# Reshaping a nanobody against an archaeal AsnC/Lrp ligand-binding domain

This site poses a mixed chemical problem: oily side chains lie among charged ones on a helical surface, beside a threonine-rich strand. A binder must cover the nonpolar parts while compensating any polar groups it takes out of water.

The target is an archaeal transcription regulator protein containing an AsnC/Lrp ligand-binding domain: MVNAYSLVSTEPGETSKVYKKIGELKGVKSVEAVAGPYDLIARIEVDSLEKLTRTLFANIRGISGVTNTTTLIVIEIK

The starting nanobody is: QVQLQESGGGLVQAGGSLRLSCAASGSTSSISYMGWYRQAPGKQRELVAVIFDGVTDYADSVKGRFTISRDNAKNTVYLQMDSLRPEDTAVYYCNAVIFGPPDKNYWGQGTQVTVSS

Predicted starting complex, target first:
Amino acid sequence: MVNAYSLVSTEPGETSKVYKKIGELKGVKSVEAVAGPYDLIARIEVDSLEKLTRTLFANIRGISGVTNTTTLIVIEIK
Amino acid sequence: QVQLQESGGGLVQAGGSLRLSCAASGSTSSISYMGWYRQAPGKQRELVAVIFDGVTDYADSVKGRFTISRDNAKNTVYLQMDSLRPEDTAVYYCNAVIFGPPDKNYWGQGTQVTVSS
Repeated sequence: MVNAYSLVSTEPGETSKVYKKIGELKGVKSVEAVAGPYDLIARIEVDSLEKLTRTLFANIRGISGVTNTTTLIVIEIK
Repeated sequence: QVQLQESGGGLVQAGGSLRLSCAASGSTSSISYMGWYRQAPGKQRELVAVIFDGVTDYADSVKGRFTISRDNAKNTVYLQMDSLRPEDTAVYYCNAVIFGPPDKNYWGQGTQVTVSS
């Protein structure tokens, strides 16, 4: 399994709509609206690099009202 | 900034092979993802292959026939396409992603691949 977070910026007034659409995507385990430099945080869990790439760089970014994303890939610390 | 230049497209018979190259220039040491997408006429652009930190993956439609690789010394990504089919006909685009904030996507101009039956 590959885990990632997408920190999402939205157009003014679009956050609620984007929130709902992100939550409907396969591979998105949760989405939260936040205060700060980003509007939404999406947690992604998928079983392949292809699915991760499609979710992060096509599906989320393709939602009307998304202006930017910032990607954090989960790594294991030992 | 990153600039991407594709090469290697062309016309090939079904069952044949082509090798696409994508040379990256500019701020290439920060590139996190590189990959190939394709777009056939009237269709949406689709992911074909991706390489991230030495790990590779492919769309189901090309698994076993296409191989992505990267030469970090030359800042070049390759797509070896074997056992080509007419349905592989498309413009192939090289893509590079630099993780944010914010993520930046870079695209080449595309190279045409035409597979005749």

All structures and outcomes here come from computational prediction, with nothing measured at the bench.

Initially, the binder's Tyr33 in CDR1 and Val50, Phe52 and Asp57 in CDR2 surround target Leu49. In CDR3, Val97 and Phe99 meet target Phe57, while Pro101, Pro102 and Asp103 follow the target strand from Asn68 to Thr71. Each mutant is made from, and compared with, the best binder so far, called the working design.

## Tyrosine in place of Phe99, asparagine in place of Asp103

This mutant scores far below the starting design. In the original CDR3, Phe99 rests against target Phe57, Thr71 and Ile73, and Asp103 hydrogen-bonds to target Thr69 and Thr71. Asparagine removes a charge and turns an acceptor into a donor, which may upset those bonds, but no reliable structure emerges to show it.

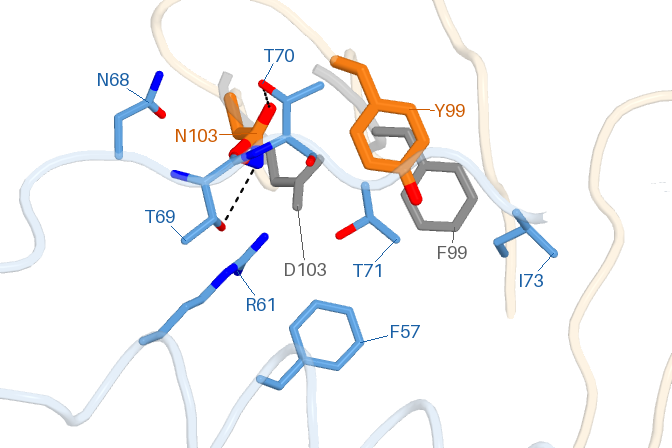
Tyr99 and Asn103 near target Phe57, Thr69 and Thr71, with old side chains gray, new ones orange and target residues blue. Only one of the repeated predictions is pictured each time, with dashes for its possible hydrogen bonds; a bond that most other predictions lack is treated as absent in the text.

## Tyrosine in place of both Phe99 and Asp103

The calculation strongly disfavors this pair, and cannot place the binder with confidence. A large ring may not fit where the compact aspartate meets the target strand, although Tyr99, shared with the previous mutant, could also be responsible.

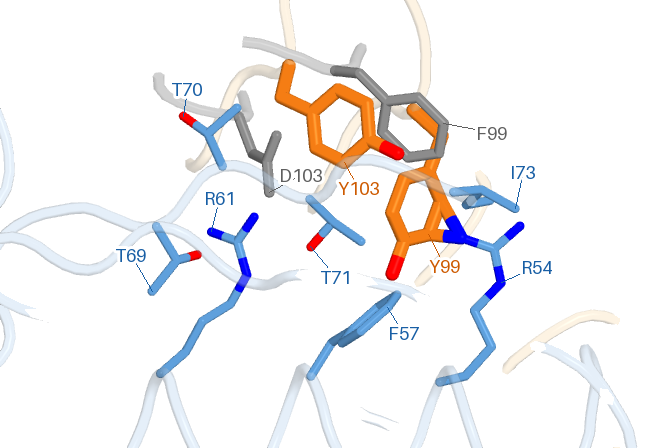
The new Tyr99 and Tyr103 with target Phe57, Thr69 and Thr71.

## Glutamate in place of Phe52, alanine in place of Gly100

These edits are predicted to diminish binding sharply, leaving the pose uncertain. Glutamate puts a charge where a CDR2 ring covered target Leu49, plausibly a poor exchange. Gly100 in CDR3 only grazes target Thr70, but its flexibility may help the loop turn.

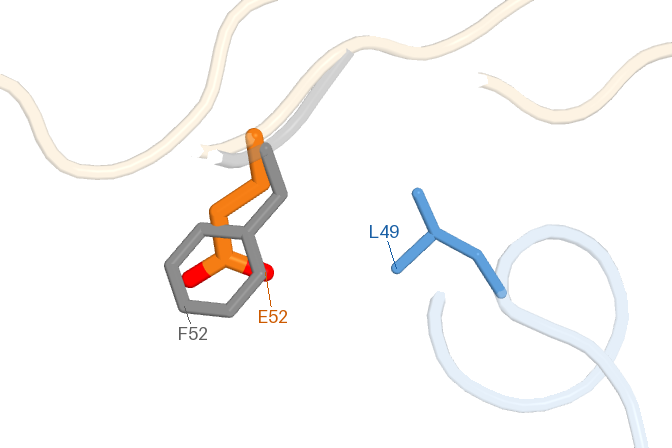
The new Glu52, overlaid on the earlier pose beside target Leu49.

## Isoleucine in place of Val97, leucine in place of Phe99

This mutant ranks better and becomes the working design. Both CDR3 positions keep contact with target Phe57, and Leu99 still meets target Thr71 but gives up Ile73. Enlarging one hydrophobic side chain while shrinking the other may improve the fit around the target's ring, though their contributions cannot be separated.

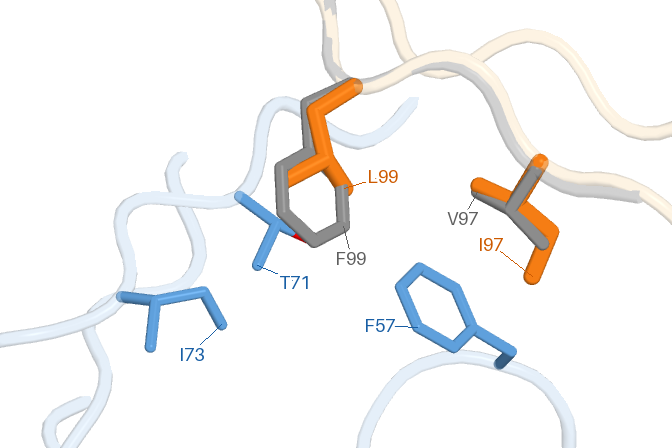
The new Ile97 and Leu99 with target Phe57, Thr71 and Ile73.

## Alanine in place of Thr56, tryptophan in place of Leu99

The pair is predicted to destabilize the complex greatly. In CDR2, Ala56 loses only a marginal contact with target Leu49. Trp99 reaches further than leucine, adding target Leu56 and Ile73, but binder Asp57 loses its hold on target Leu49, and framework Leu47 leaves target Thr53. The bulky ring may gain local contacts at the expense of the wider fit.

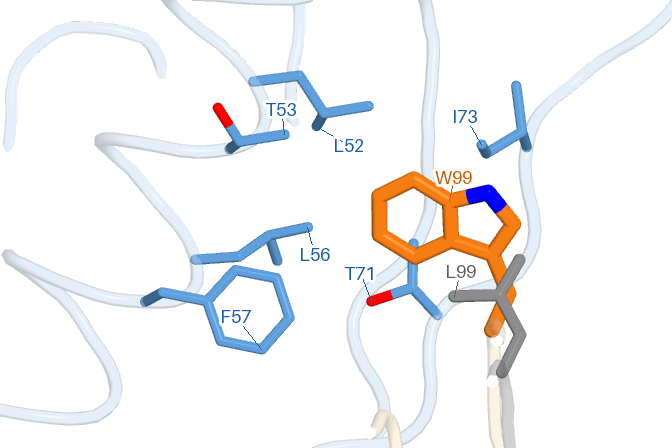
The new Trp99 among target Leu56, Phe57, Thr71 and Ile73.

## Leucine in place of Asp57, tyrosine in place of Gly100

This combination ranks far worse, with no dependable pose. Binder Asp57 hydrogen-bonds to the backbone of target Leu49 and Glu50, at the start of a helix, where exposed amide groups typically welcome a carboxylate. A leucine side chain cannot accept such bonds, and tyrosine may also strain the CDR3 turn.

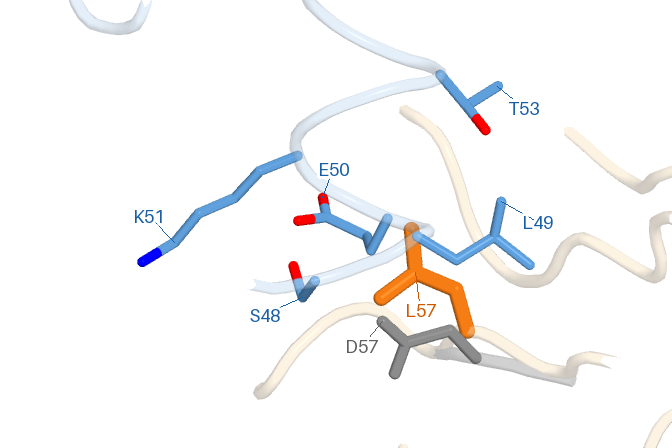
The new Leu57, superposed on the earlier pose near target Ser48, Leu49 and Glu50.

## Tyrosine in place of Leu99, histidine in place of Asp103

The mutant scores far below the working design. Its placement is unresolved, so only the old contacts offer clues. Tyrosine adds bulk and a hydroxyl where leucine met target Phe57, and histidine probably cannot reproduce aspartate's bonds to target Thr69 and Thr71.

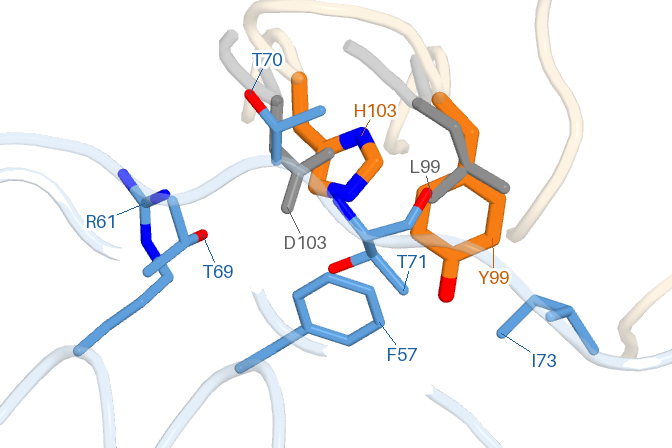
The new Tyr99 and His103, overlaid on the earlier pose with target Phe57, Thr69 and Thr71.

## Tyrosine in place of Phe52, threonine in place of Tyr58

The calculation favors these CDR2 edits, and both are carried forward. Phe52 had come to touch target Ile73 as well as Leu49, whereas Tyr52 keeps only Leu49. Binder position 58 skims target Glu50 before and after. The contacts do not explain the gain.

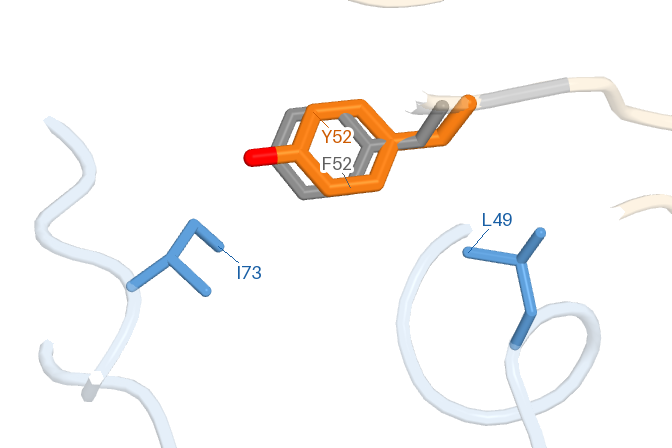
The new Tyr52 with target Leu49 and Ile73.

## Phenylalanine in place of Tyr33, lysine in place of Asp57

Binding is predicted to diminish greatly. Phe33 keeps the contact that Tyr33 now makes with target Phe57 and adds Ile73. Lys57 lies against target Ser48 and Glu50 but loses aspartate's hydrogen bonds to the backbone. That loss is a likely cause, despite lysine's charge complementing the nearby glutamate, although the missing CDR1 hydroxyl may matter too.

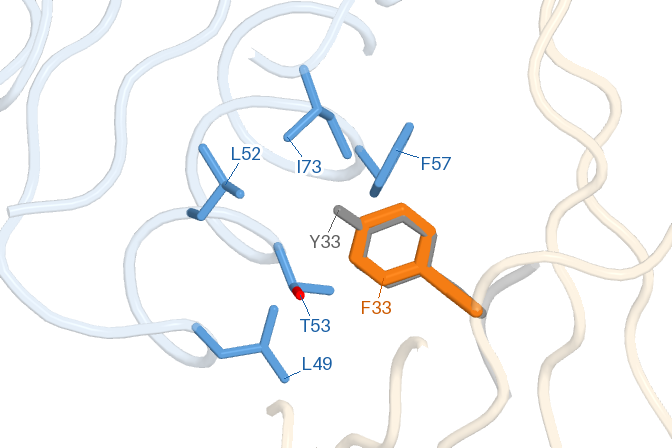
The new Phe33 with target Leu49, Thr53, Phe57 and Ile73.

## Aspartate in place of Pro101, arginine in place of Asp103

This mutant is heavily disfavored and yields no trustworthy pose. It removes a rigid proline resting on target Thr70 and puts a long cation where aspartate bonded to the strand. An aspartate two positions earlier apparently cannot compensate.

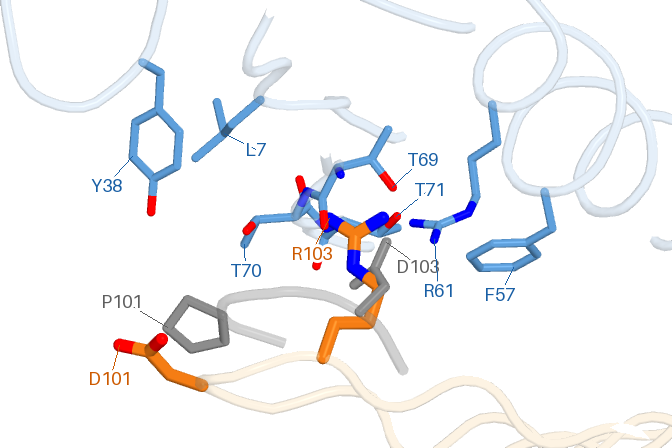
The new Asp101 and Arg103, set on the earlier pose near target Thr69, Thr70 and Thr71.

## Leucine in place of Val50, arginine in place of Ile97

Together these rank far worse. Binder Leu50 keeps target Leu49 but loses Thr53, while Arg97 still lies against target Phe57. Neighbors rearrange, with binder Tyr33 leaving that ring and hydrogen-bonding to target Thr53. Arginine's retained contact may hide the cost of partly burying a charge.

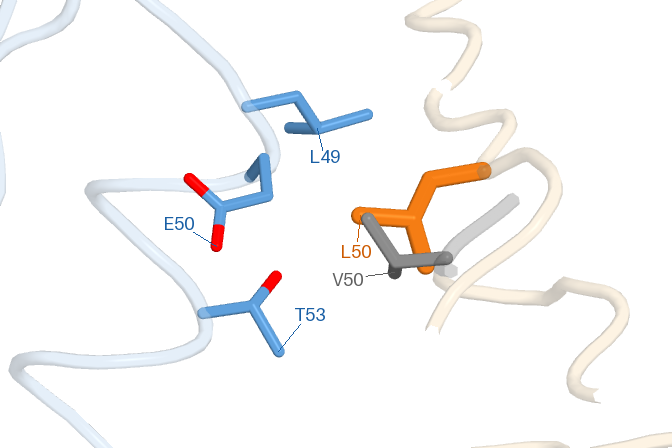
The new Leu50 with target Leu49, Glu50 and Thr53.

## Phenylalanine in place of Ile97, valine in place of Asn105

The mutant scores about level with the working design and is not kept. Phe97 touches target Arg61 as well as Phe57, and Val105, also in CDR3, joins it on Phe57. However, binder Leu99 loses that ring and Val50 loses target Thr53, so gains and losses may cancel.

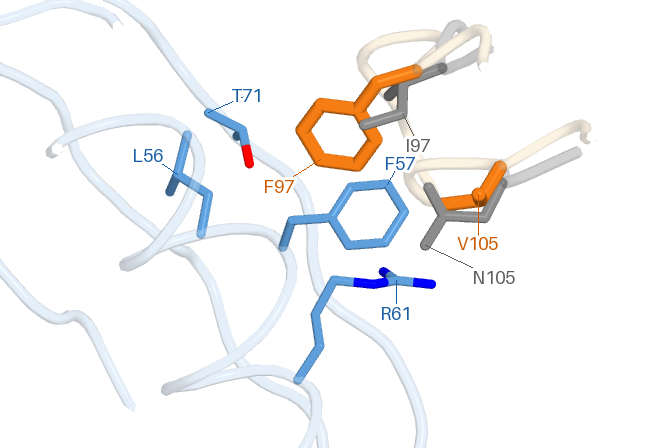
The new Phe97 and Val105 with target Phe57 and Arg61.

## Serine in place of Val50, glutamate in place of Pro102

The prediction is a greatly destabilized complex, with no convincing pose. Serine offers less nonpolar surface than valine for target Leu49 and Thr53. Replacing the proline that rests on target Asn68 may also loosen the loop beside binder Asp103.

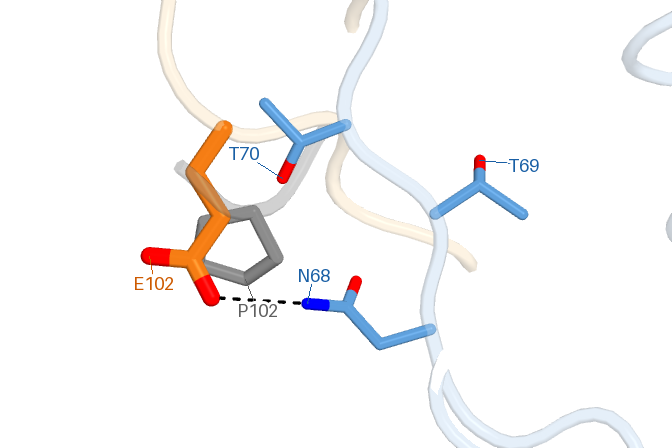
The new Glu102 with target Asn68, Thr69 and Thr70.

## Aspartate in place of Ile97, serine in place of Pro102

This pair scores far below the working design, and its geometry is uncertain. A carboxylate probably makes a poor substitute for isoleucine against target Phe57, while serine gives up proline's rigidity beside target Asn68.

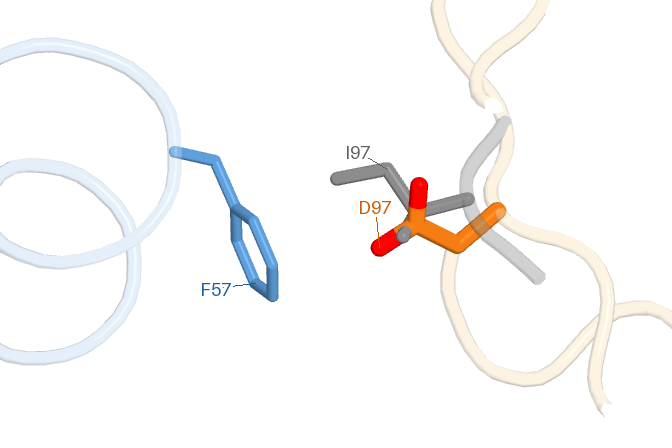
The new Asp97, overlaid on the earlier pose beside target Phe57.

## Arginine in place of Val55, glutamate in place of Asn105

These edits are predicted to boost binding, and both enter the working design. Asn105 hardly reached target Arg61, whereas the longer, negatively charged Glu105 forms a salt bridge with it. In CDR2, Arg55 only brushes target Leu49, where valine had packed. The salt bridge is the likelier explanation, but neither edit is tested alone.

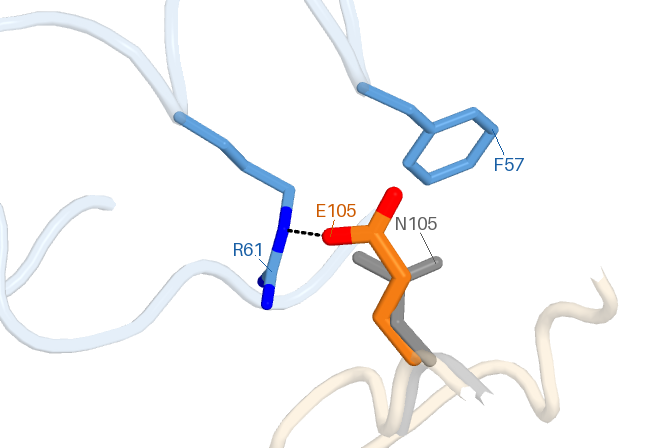
The new Glu105 with target Phe57 and Arg61.

## Glutamate in place of Val50, glycine in place of Glu105

The calculation strongly disfavors this mutant. Glycine removes the salt bridge to target Arg61. The binder's new glutamate loses valine's packing on target Leu49 and Thr53, and may be repelled by the target's own Glu50. The whole binder shifts, with Tyr33 moving from target Phe57 to Leu49.

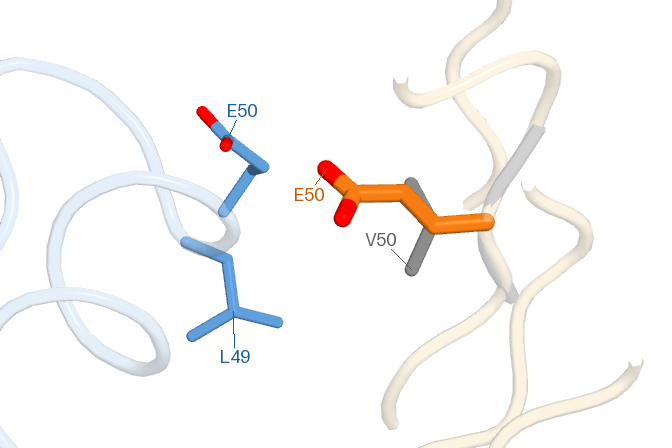
The binder's new Glu50 near target Leu49 and Glu50, with the old binder laid onto the new pose.

## The final design and what this target wants

The best design ranks far better than the start, carrying Tyr52, Arg55, Thr58, Ile97, Leu99 and Glu105: QVQLQESGGGLVQAGGSLRLSCAASGSTSSISYMGWYRQAPGKQRELVAVIYDGRTDTADSVKGRFTISRDNAKNTVYLQMDSLRPEDTAVYYCNAIILGPPDKEYWGQGTQVTVSS

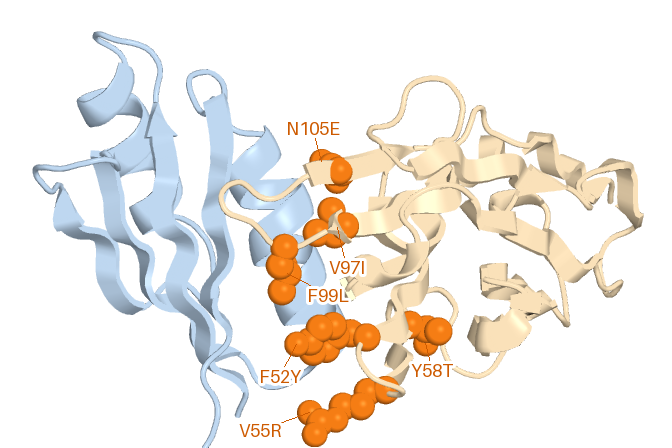
The final complex, with the target pale blue, the binder pale orange and side chains that differ from the start as orange spheres.

The predictions favor a hydrophobic center held between polar anchors. Binder Leu47, Val50 and Tyr52 cover the helix around target Leu49 and Thr53, while Tyr33, Ile97 and Leu99 surround target Phe57. Moderate aliphatic side chains suit binder positions 50, 97 and 99, although phenylalanine appears tolerated at 97, and aromatic rings serve at 33 and 52.

For anchors, the predictions favor keeping binder Asp57 on the target's helix backbone and Asp103 on its strand, preceded by Gly100, Pro101 and Pro102. They also favor the design with Glu105 facing target Arg61.

Because every edit comes paired, lessons about single positions remain inferences. With that limit, the predictions argue against replacing either aspartate, putting charges in the hydrophobic center, or using tyrosine or tryptophan at position 99. Extra contacts at one position are worth little if the rest of the interface slips.